Nanobody design against a helical surface of a DNA-binding phage protein

The nanobody covers a helical stretch of its target, a DNA-binding phage protein, where exposed hydrophobic side chains lie beside charged and polar ones. Structures and binding outcomes here all come from prediction, with no measurements behind them.

Target sequence, possibly one domain of the protein: MTLPDNYRRVLELIPTGSERPITNREIQRITGLSERAIREIVQRLTVSYKIPIGNVRGHNPGYYFPTNDAERFQGMIELDKQVTEEQKRLEVIKYGNLNEQDKYLKGGLV

Starting nanobody, numbered sequentially rather than by an antibody scheme: EVQLVESGGGVVQPGGSLRLSCVASRITVSDVYMAWYRQTPGNQRDWLATIGTRGNLFYADSVKGRFTVSRDNAKNTVYLQMNSLRPEDTALYYCRDFDNNYWGQGTLVTVSS

This is the structural model for those sequences.
């Protein structure tokens, strides 16, 4: 199975372990790829090529290859929270009151 | 102000079972990611399992299939069911509010014949 050239370029930059993750911005500087292109490549490497790539935010942010279960968990927290928020949005679309906006557009005169 | 109080530790023979409890105060266990860790002397705390706000479960490979996390929202309590216990499971067990970084004081589990 052959990777596209840009996928390989990004994959080669991702460090092993969570000690020094590589940021999207640093990958941009090295590859010349856009922020969005890098996110799409990482998503494809994960989903299509089944490569676990952790992503952390906060003090020491960036991408890395997890080496143990704690690093797997650490690297998926932000994605898991995004899934939770999307599920909340979906529940409102599925089951929400179809006229709820009227509280704000019509009855919100006060 | 947040308190996490673990209980249920004790001495058990290899192959036995224990259920640990973590009772929380000043937080709601269903609003945060709650996790279990364990620690042996001279070592860092090892992550074991987490229950997310959706009730989604995550386990370390070392305990997968033997340990189960659950939550009782009415009692504001998280549980760790430990089955098929081994001597290497001997440790001080902690619960953690992962989101706010609060820890309990721990409960000791000893697995020995």
């Amino acid at each position: 199975m052959t990777l596209p050239d840009n996928y390989r370029r990004v994959l080669e930059l991702i460090p092993t372990g969570s000690e020094r993750p590589i940021t999207n911005r640093e990958i941009q500087r090295i590859t010349g790829l856009s922020e969005r292109a890098i996110r799409e490549i990482v998503q494809r490497l994960t989903v299509s090529y089944k490569i676990p790539i952790g992503n952390v935010r906060g003090h020491n942010p960036g991408y890395y290859f997890p080496t143990n279960d704690a690093e797997r968990f650490q690297g998926m927290i932000e994605l898991d929270k995004q899934v939770t928020e999307e599920q909340k949005r979906l529940e409102v679309i599925k089951y929400g009151n179809l006229n709820e906006q009227d509280k704000y557009l019509k009855g919100g005169l006060v | 102000e947040v308190q996490l109080v673990e209980s249920g530790g004790g001495v058990v023979q290899p192959g036995g079972s224990l259920r640990l409890s973590c009772v929380a105060s000043r937080i709601t266990v269903s609003d945060v990611y709650m996790a279990w860790y364990r620690q042996t002397p001279g070592n860092q705390r090892d992550w074991l399992a987490t229950i997310g706000t959706r009730g989604n479960l995550f386990y370390a490979d070392s305990v997968k299939g033997r340990f189960t996390v659950s939550r009782d929202n009415a009692k504001n309590t998280v549980y760790l069911q430990m089955n098929s216990l081994r001597p290497e499971d001997t440790a001080l067990y902690y619960c953690r509010d992962f989101d706010n970084n609060y820890w309990g004081q721990g409960t000791l589990v000893t697995v020995s014949s």

At the outset, the binder's framework residues W47 and D61 meet the target near D69, and W47 also reaches A70 and F73. The binder's T50, F58 and F98 gather around target F73, with F58 extending to M76 and F98 to I77. Further along, binder Y33, R54 and N56 all make polar contacts with target D80, while binder D99 pairs with target K81. Each round makes replacements in the current lead and is judged against it.

Round 1 makes the replacement F98Y in CDR3, which is predicted to make the nanobody bind better. Both rings lie against target F73 and I77, and the added hydroxyl has no evident partner, so the contacts do not explain the gain. Y98 enters the current lead.

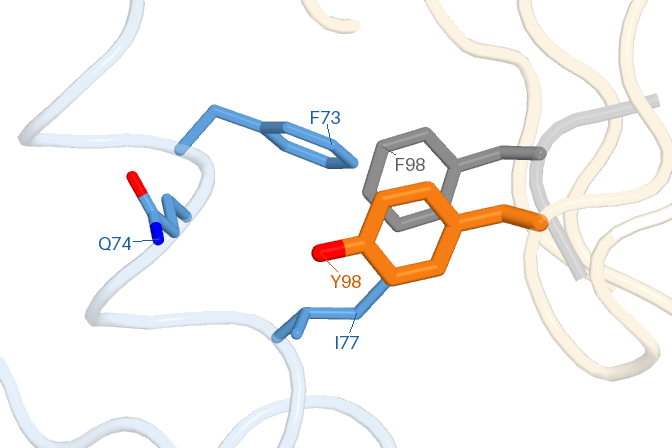
F98Y near target F73, Q74 and I77, with the old side chain gray, the new one orange and target residues blue. In every panel, a dashed line is a polar contact in that particular model; the description keeps to bonds found in a majority of the models.

Round 2 tries Y98R, and the modelled interface is plausibly far less stable. The variant cannot be placed reliably on the target. A flexible, charged side chain is probably a poor substitute for a ring against hydrophobic F73 and I77. Y98 stays.

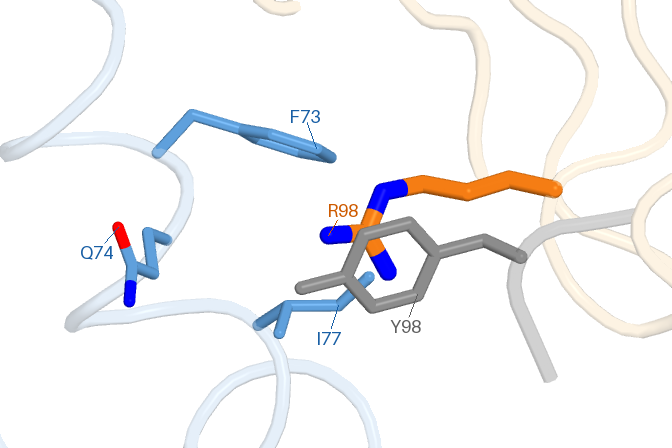
Y98R beside target F73, Q74 and I77.

Round 3 combines Y33W in CDR1 with Y98F, a variant predicted to be strongly affinity-lowering. No dependable bound structure emerges. In the lead, Y33 rests against target I77, D80 and K81 and hydrogen-bonds to D80; tryptophan is bulkier and lacks that hydroxyl. Y98F only restores the starting residue, which supported a defined interface, so suspicion falls mainly on W33. Neither is kept.

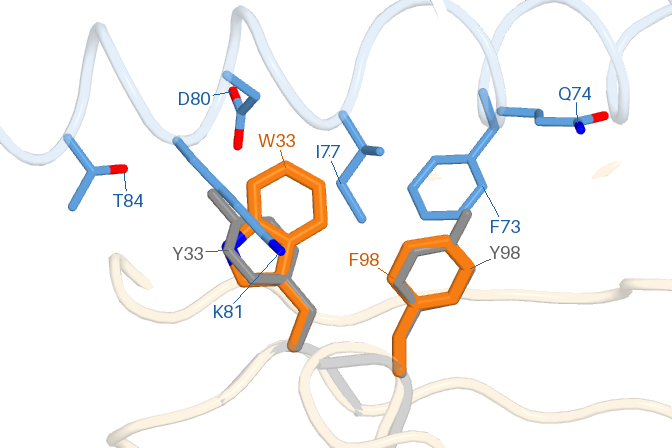
Y33W and Y98F laid onto the earlier design's pose, with target F73, Q74, I77, D80, K81 and T84.

Round 4 tests F58S in CDR2, and the nanobody is expected to bind worse. Phenylalanine covers target F73 and M76, which serine only grazes. Binder Y33 gains contact with F73, while binder D61 loses its packing against target D69. The likely cost is the hydrophobic surface that the ring buried, and F58 is retained.

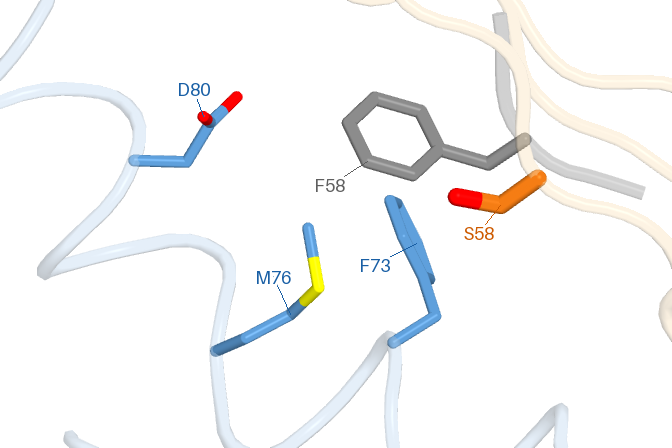
F58S with target F73, M76 and D80.

Round 5 makes F58R, after which the predicted interface is plausibly less stable. Its binding geometry is uncertain. Arginine has the length that serine lacks, but it brings a charge to the site facing target F73 and M76, suggesting that nonpolar character matters here as well as size. The lead is unchanged.

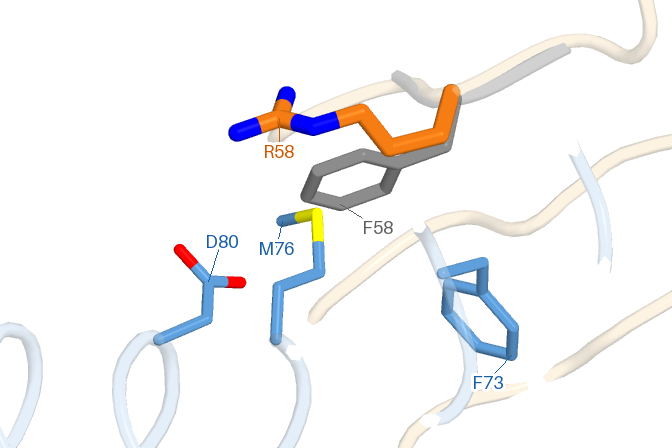
F58R with target F73, M76 and D80.

Round 6 introduces D99R in CDR3, which is computed to be strongly affinity-lowering. The aspartate forms a salt bridge with target K81, whereas the arginine variant settles into no trustworthy pose. Placing a positive charge near that lysine plausibly turns attraction into repulsion. The replacement is dropped.

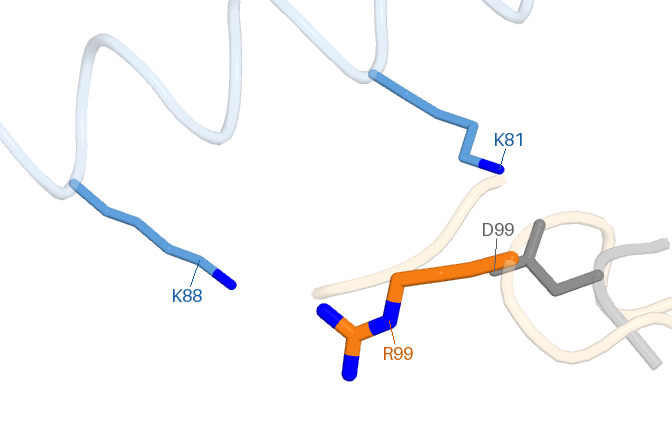
D99R near target K81 and K88.

Round 7 tries N56K in CDR2, which is predicted to weaken binding. Asparagine hydrogen-bonds to target D80, and lysine could in principle form a salt bridge there, but the placement of this variant is unreliable. One possible reason is that binder R54 already pairs with D80, so a second positive side chain competes with it. N56 stays.

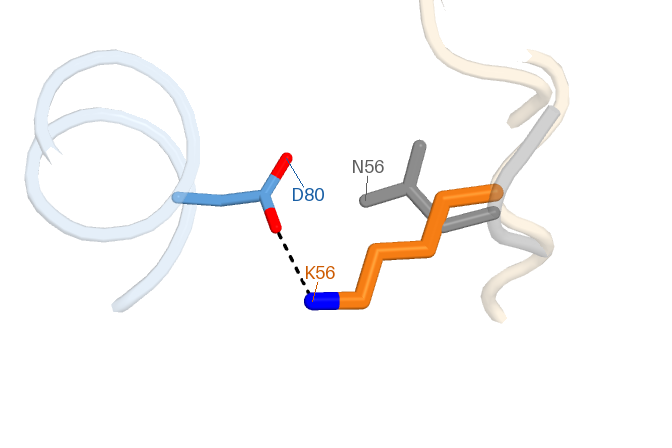
N56K beside target D80.

Round 8 pairs R54Y with N56K, and the modelled interface is plausibly about as stable as before. R54's salt bridge to target D80 and its hydrogen bonds to the D80 backbone and T84 disappear. Y54 instead lies along target T84, Q87, K88 and E91, hydrogen-bonding to E91, while K56 takes over the salt bridge. Since N56K alone fares worse, R54Y appears to compensate, through its new contacts, by relieving competition for D80, or both. With no net gain, the lead stands.

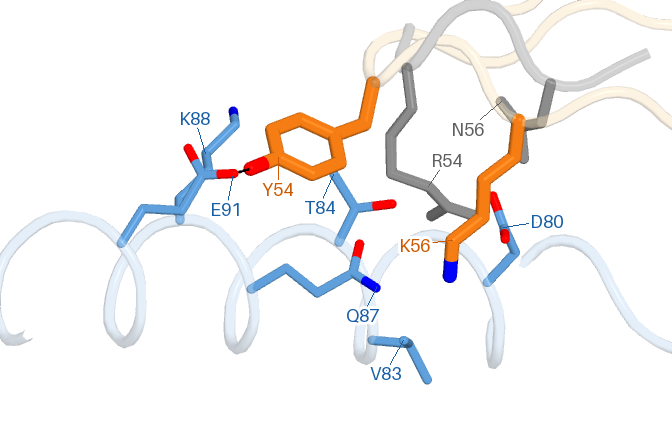
R54Y and N56K with target D80, V83, T84, Q87, K88 and E91.

Round 9 tests Y33R, a variant predicted to lower affinity sharply. It yields no convincing complex. Although arginine might suit target D80, it would also sit near positive K81, and it gives up the ring that lies over I77. Y33 is retained.

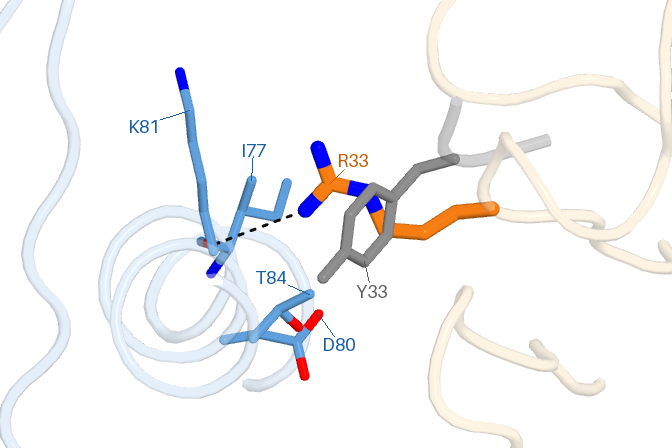
Y33R among target I77, D80, K81 and T84.

Round 10 makes D99L, and the nanobody is expected to bind far better. The salt bridge to target K81 is lost, and leucine nestles against target I77, which binder Y33 and Y98 also touch. Exposed salt bridges often contribute little because water solvates both partners well, so extending the hydrophobic cover over I77 is plausibly worth more. This also suggests that D99R suffered from more than the loss of the bridge. L99 joins the current lead.

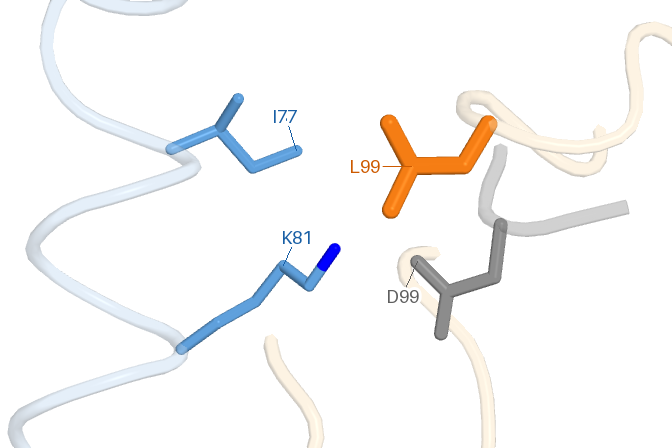
D99L with target I77 and K81.

Round 11 tries N56R, and the predicted interface is plausibly less stable. R56 replaces asparagine's hydrogen bond to target D80 with a salt bridge, but binder R54 loses both its own bridge to D80 and its hydrogen bond to target T84. The two arginines seem to compete for one site, echoing the N56K result. The replacement is not kept.

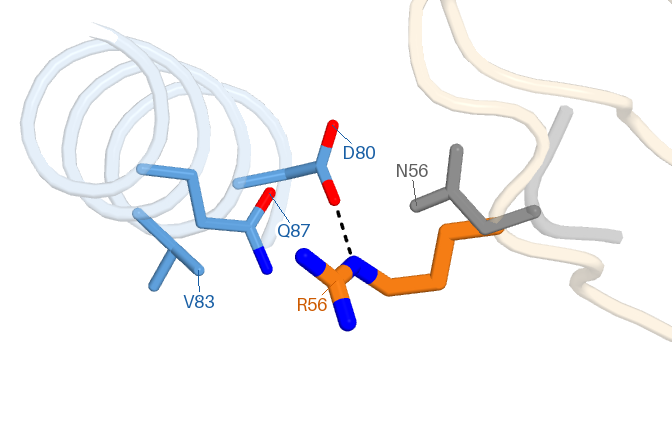
N56R near target D80, V83 and Q87.

Round 12 combines R54G with N56R, a variant computed to be affinity-enhancing. G54 only brushes target T84, leaving R56 to occupy the area R54 served. R56 forms a salt bridge with target D80, hydrogen-bonds to its backbone and to T84 and Q87, and lies against V83. Binder F58 also gains contact with D80. Because N56R alone is unfavorable in the models, removing the side chain at 54 seems to be what lets R56 settle in; R54G is not tested by itself. Both replacements enter the current lead.

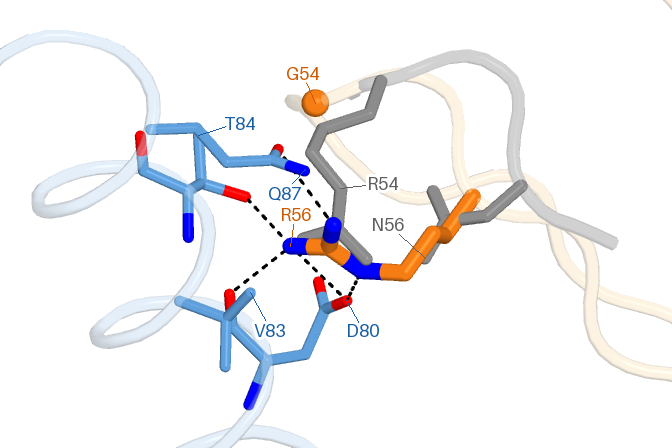
N56R and R54G with target D80, V83, T84 and Q87.

Round 13 makes Y33H and F58W together, and the nanobody is predicted to bind far worse. H33 keeps the hydrogen bond to target D80 and the contacts with I77 and K81, but no longer packs against F73 or D80. W58 touches the same target residues as F58, namely F73, M76 and D80, and binder K64 gains a salt bridge to target D69. Reduced packing by the smaller ring at 33 is a plausible cause, though the bulkier W58 may contribute. Both are discarded.

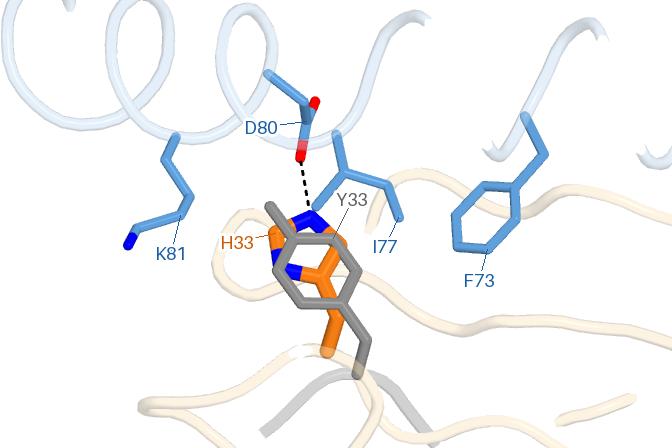
Y33H with target F73, I77, D80 and K81.

Round 14 tests Y33D, after which the modelled interface is plausibly much less stable. No well-defined binding mode is found. Aspartate removes the ring that spans target F73, I77, D80 and K81, and would put a negative charge near D80, where tyrosine offers a hydrogen bond. The lead keeps Y33.

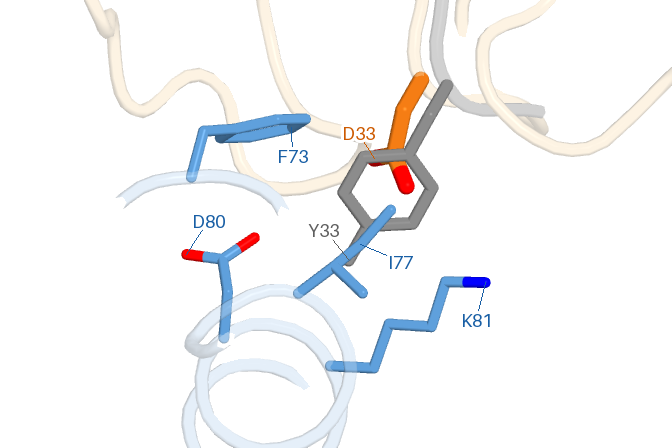
Y33D with target F73, I77, D80 and K81.

Round 15 combines G52N and R56S in CDR2, a variant predicted to be strongly affinity-lowering. N52 hydrogen-bonds to target D80, which glycine scarcely reaches, but S56 holds no lasting contact with the target, so the whole R56 network is gone. Binder Y33 also loses its packing against target F73 and I77, and binder L99 loses I77. One new hydrogen bond apparently cannot cover these losses, although the effects of the two replacements cannot be separated. Neither is carried forward.

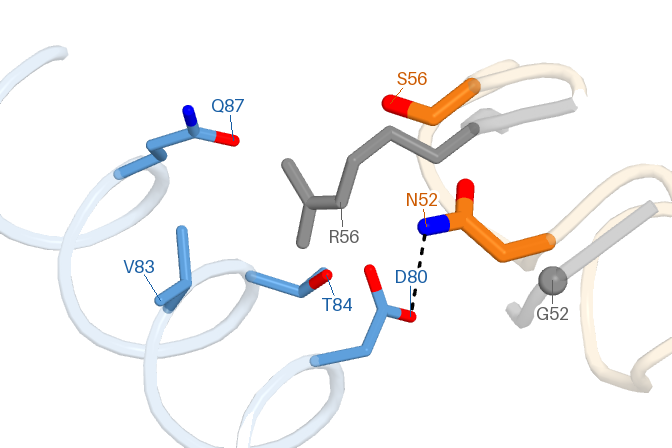
R56S and G52N with target D80, V83, T84 and Q87.

Round 16 pairs Y33I with F58E, and the nanobody is expected to bind far worse. The models leave its position on the target unresolved. Isoleucine cannot make Y33's hydrogen bond to target D80, while glutamate would put a negative charge against target F73 and M76 and close to D80. Either change could be responsible, and both are dropped.

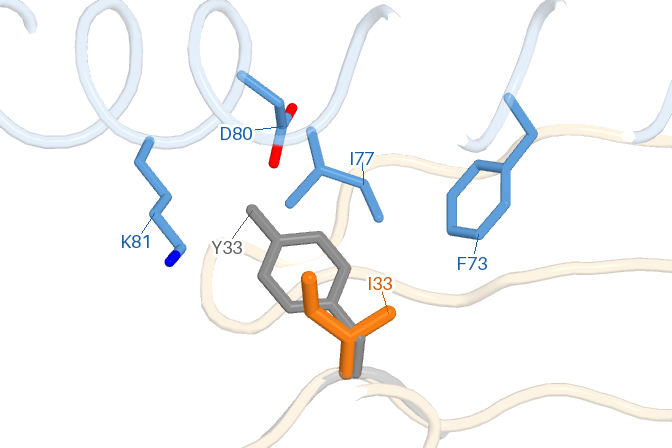
Y33I laid onto the earlier design's pose, with target F73, I77, D80 and K81.

The best design overall is the lead from round 12, carrying R54G, N56R, F98Y and D99L. It is predicted to bind far better than the starting nanobody, and its interface is modelled with confidence.

Final sequence: EVQLVESGGGVVQPGGSLRLSCVASRITVSDVYMAWYRQTPGNQRDWLATIGTGGRLFYADSVKGRFTVSRDNAKNTVYLQMNSLRPEDTALYYCRDYLNNYWGQGTLVTVSS

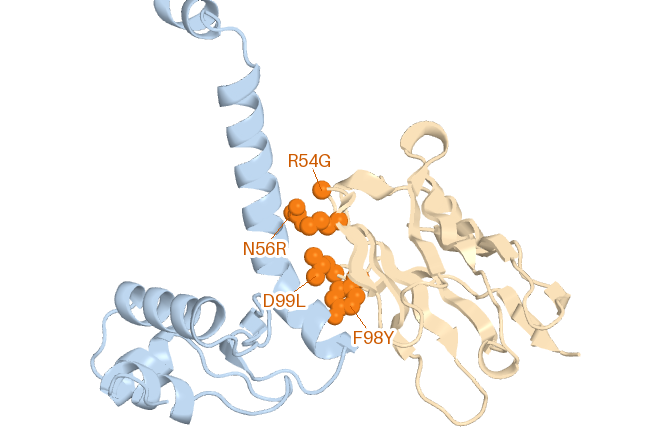
The whole final complex, with the target pale blue, the binder pale orange and side chains that differ from the start shown as orange spheres.

The predictions favor a binder that covers the target's F73, M76 and I77 with aromatic and aliphatic side chains: phenylalanine at 58, tyrosine over phenylalanine at 98, and leucine at 99, even at the cost of a salt bridge to K81. Binder W47, T50 and D61 support the end near target D69 and F73, but are never varied. Tyrosine at 33 links the hydrophobic patch to target D80, and every variant that replaces it fares far worse in the models.

Around target D80, V83, T84 and Q87, the predictions favor a single arginine with room to reach its partners, best supplied by R56 alongside G54. They disfavor positive side chains at both 54 and 56 at once, arginine at 33, 58, 98 or 99, aspartate at 33, and shrinking the ring at 58 to serine.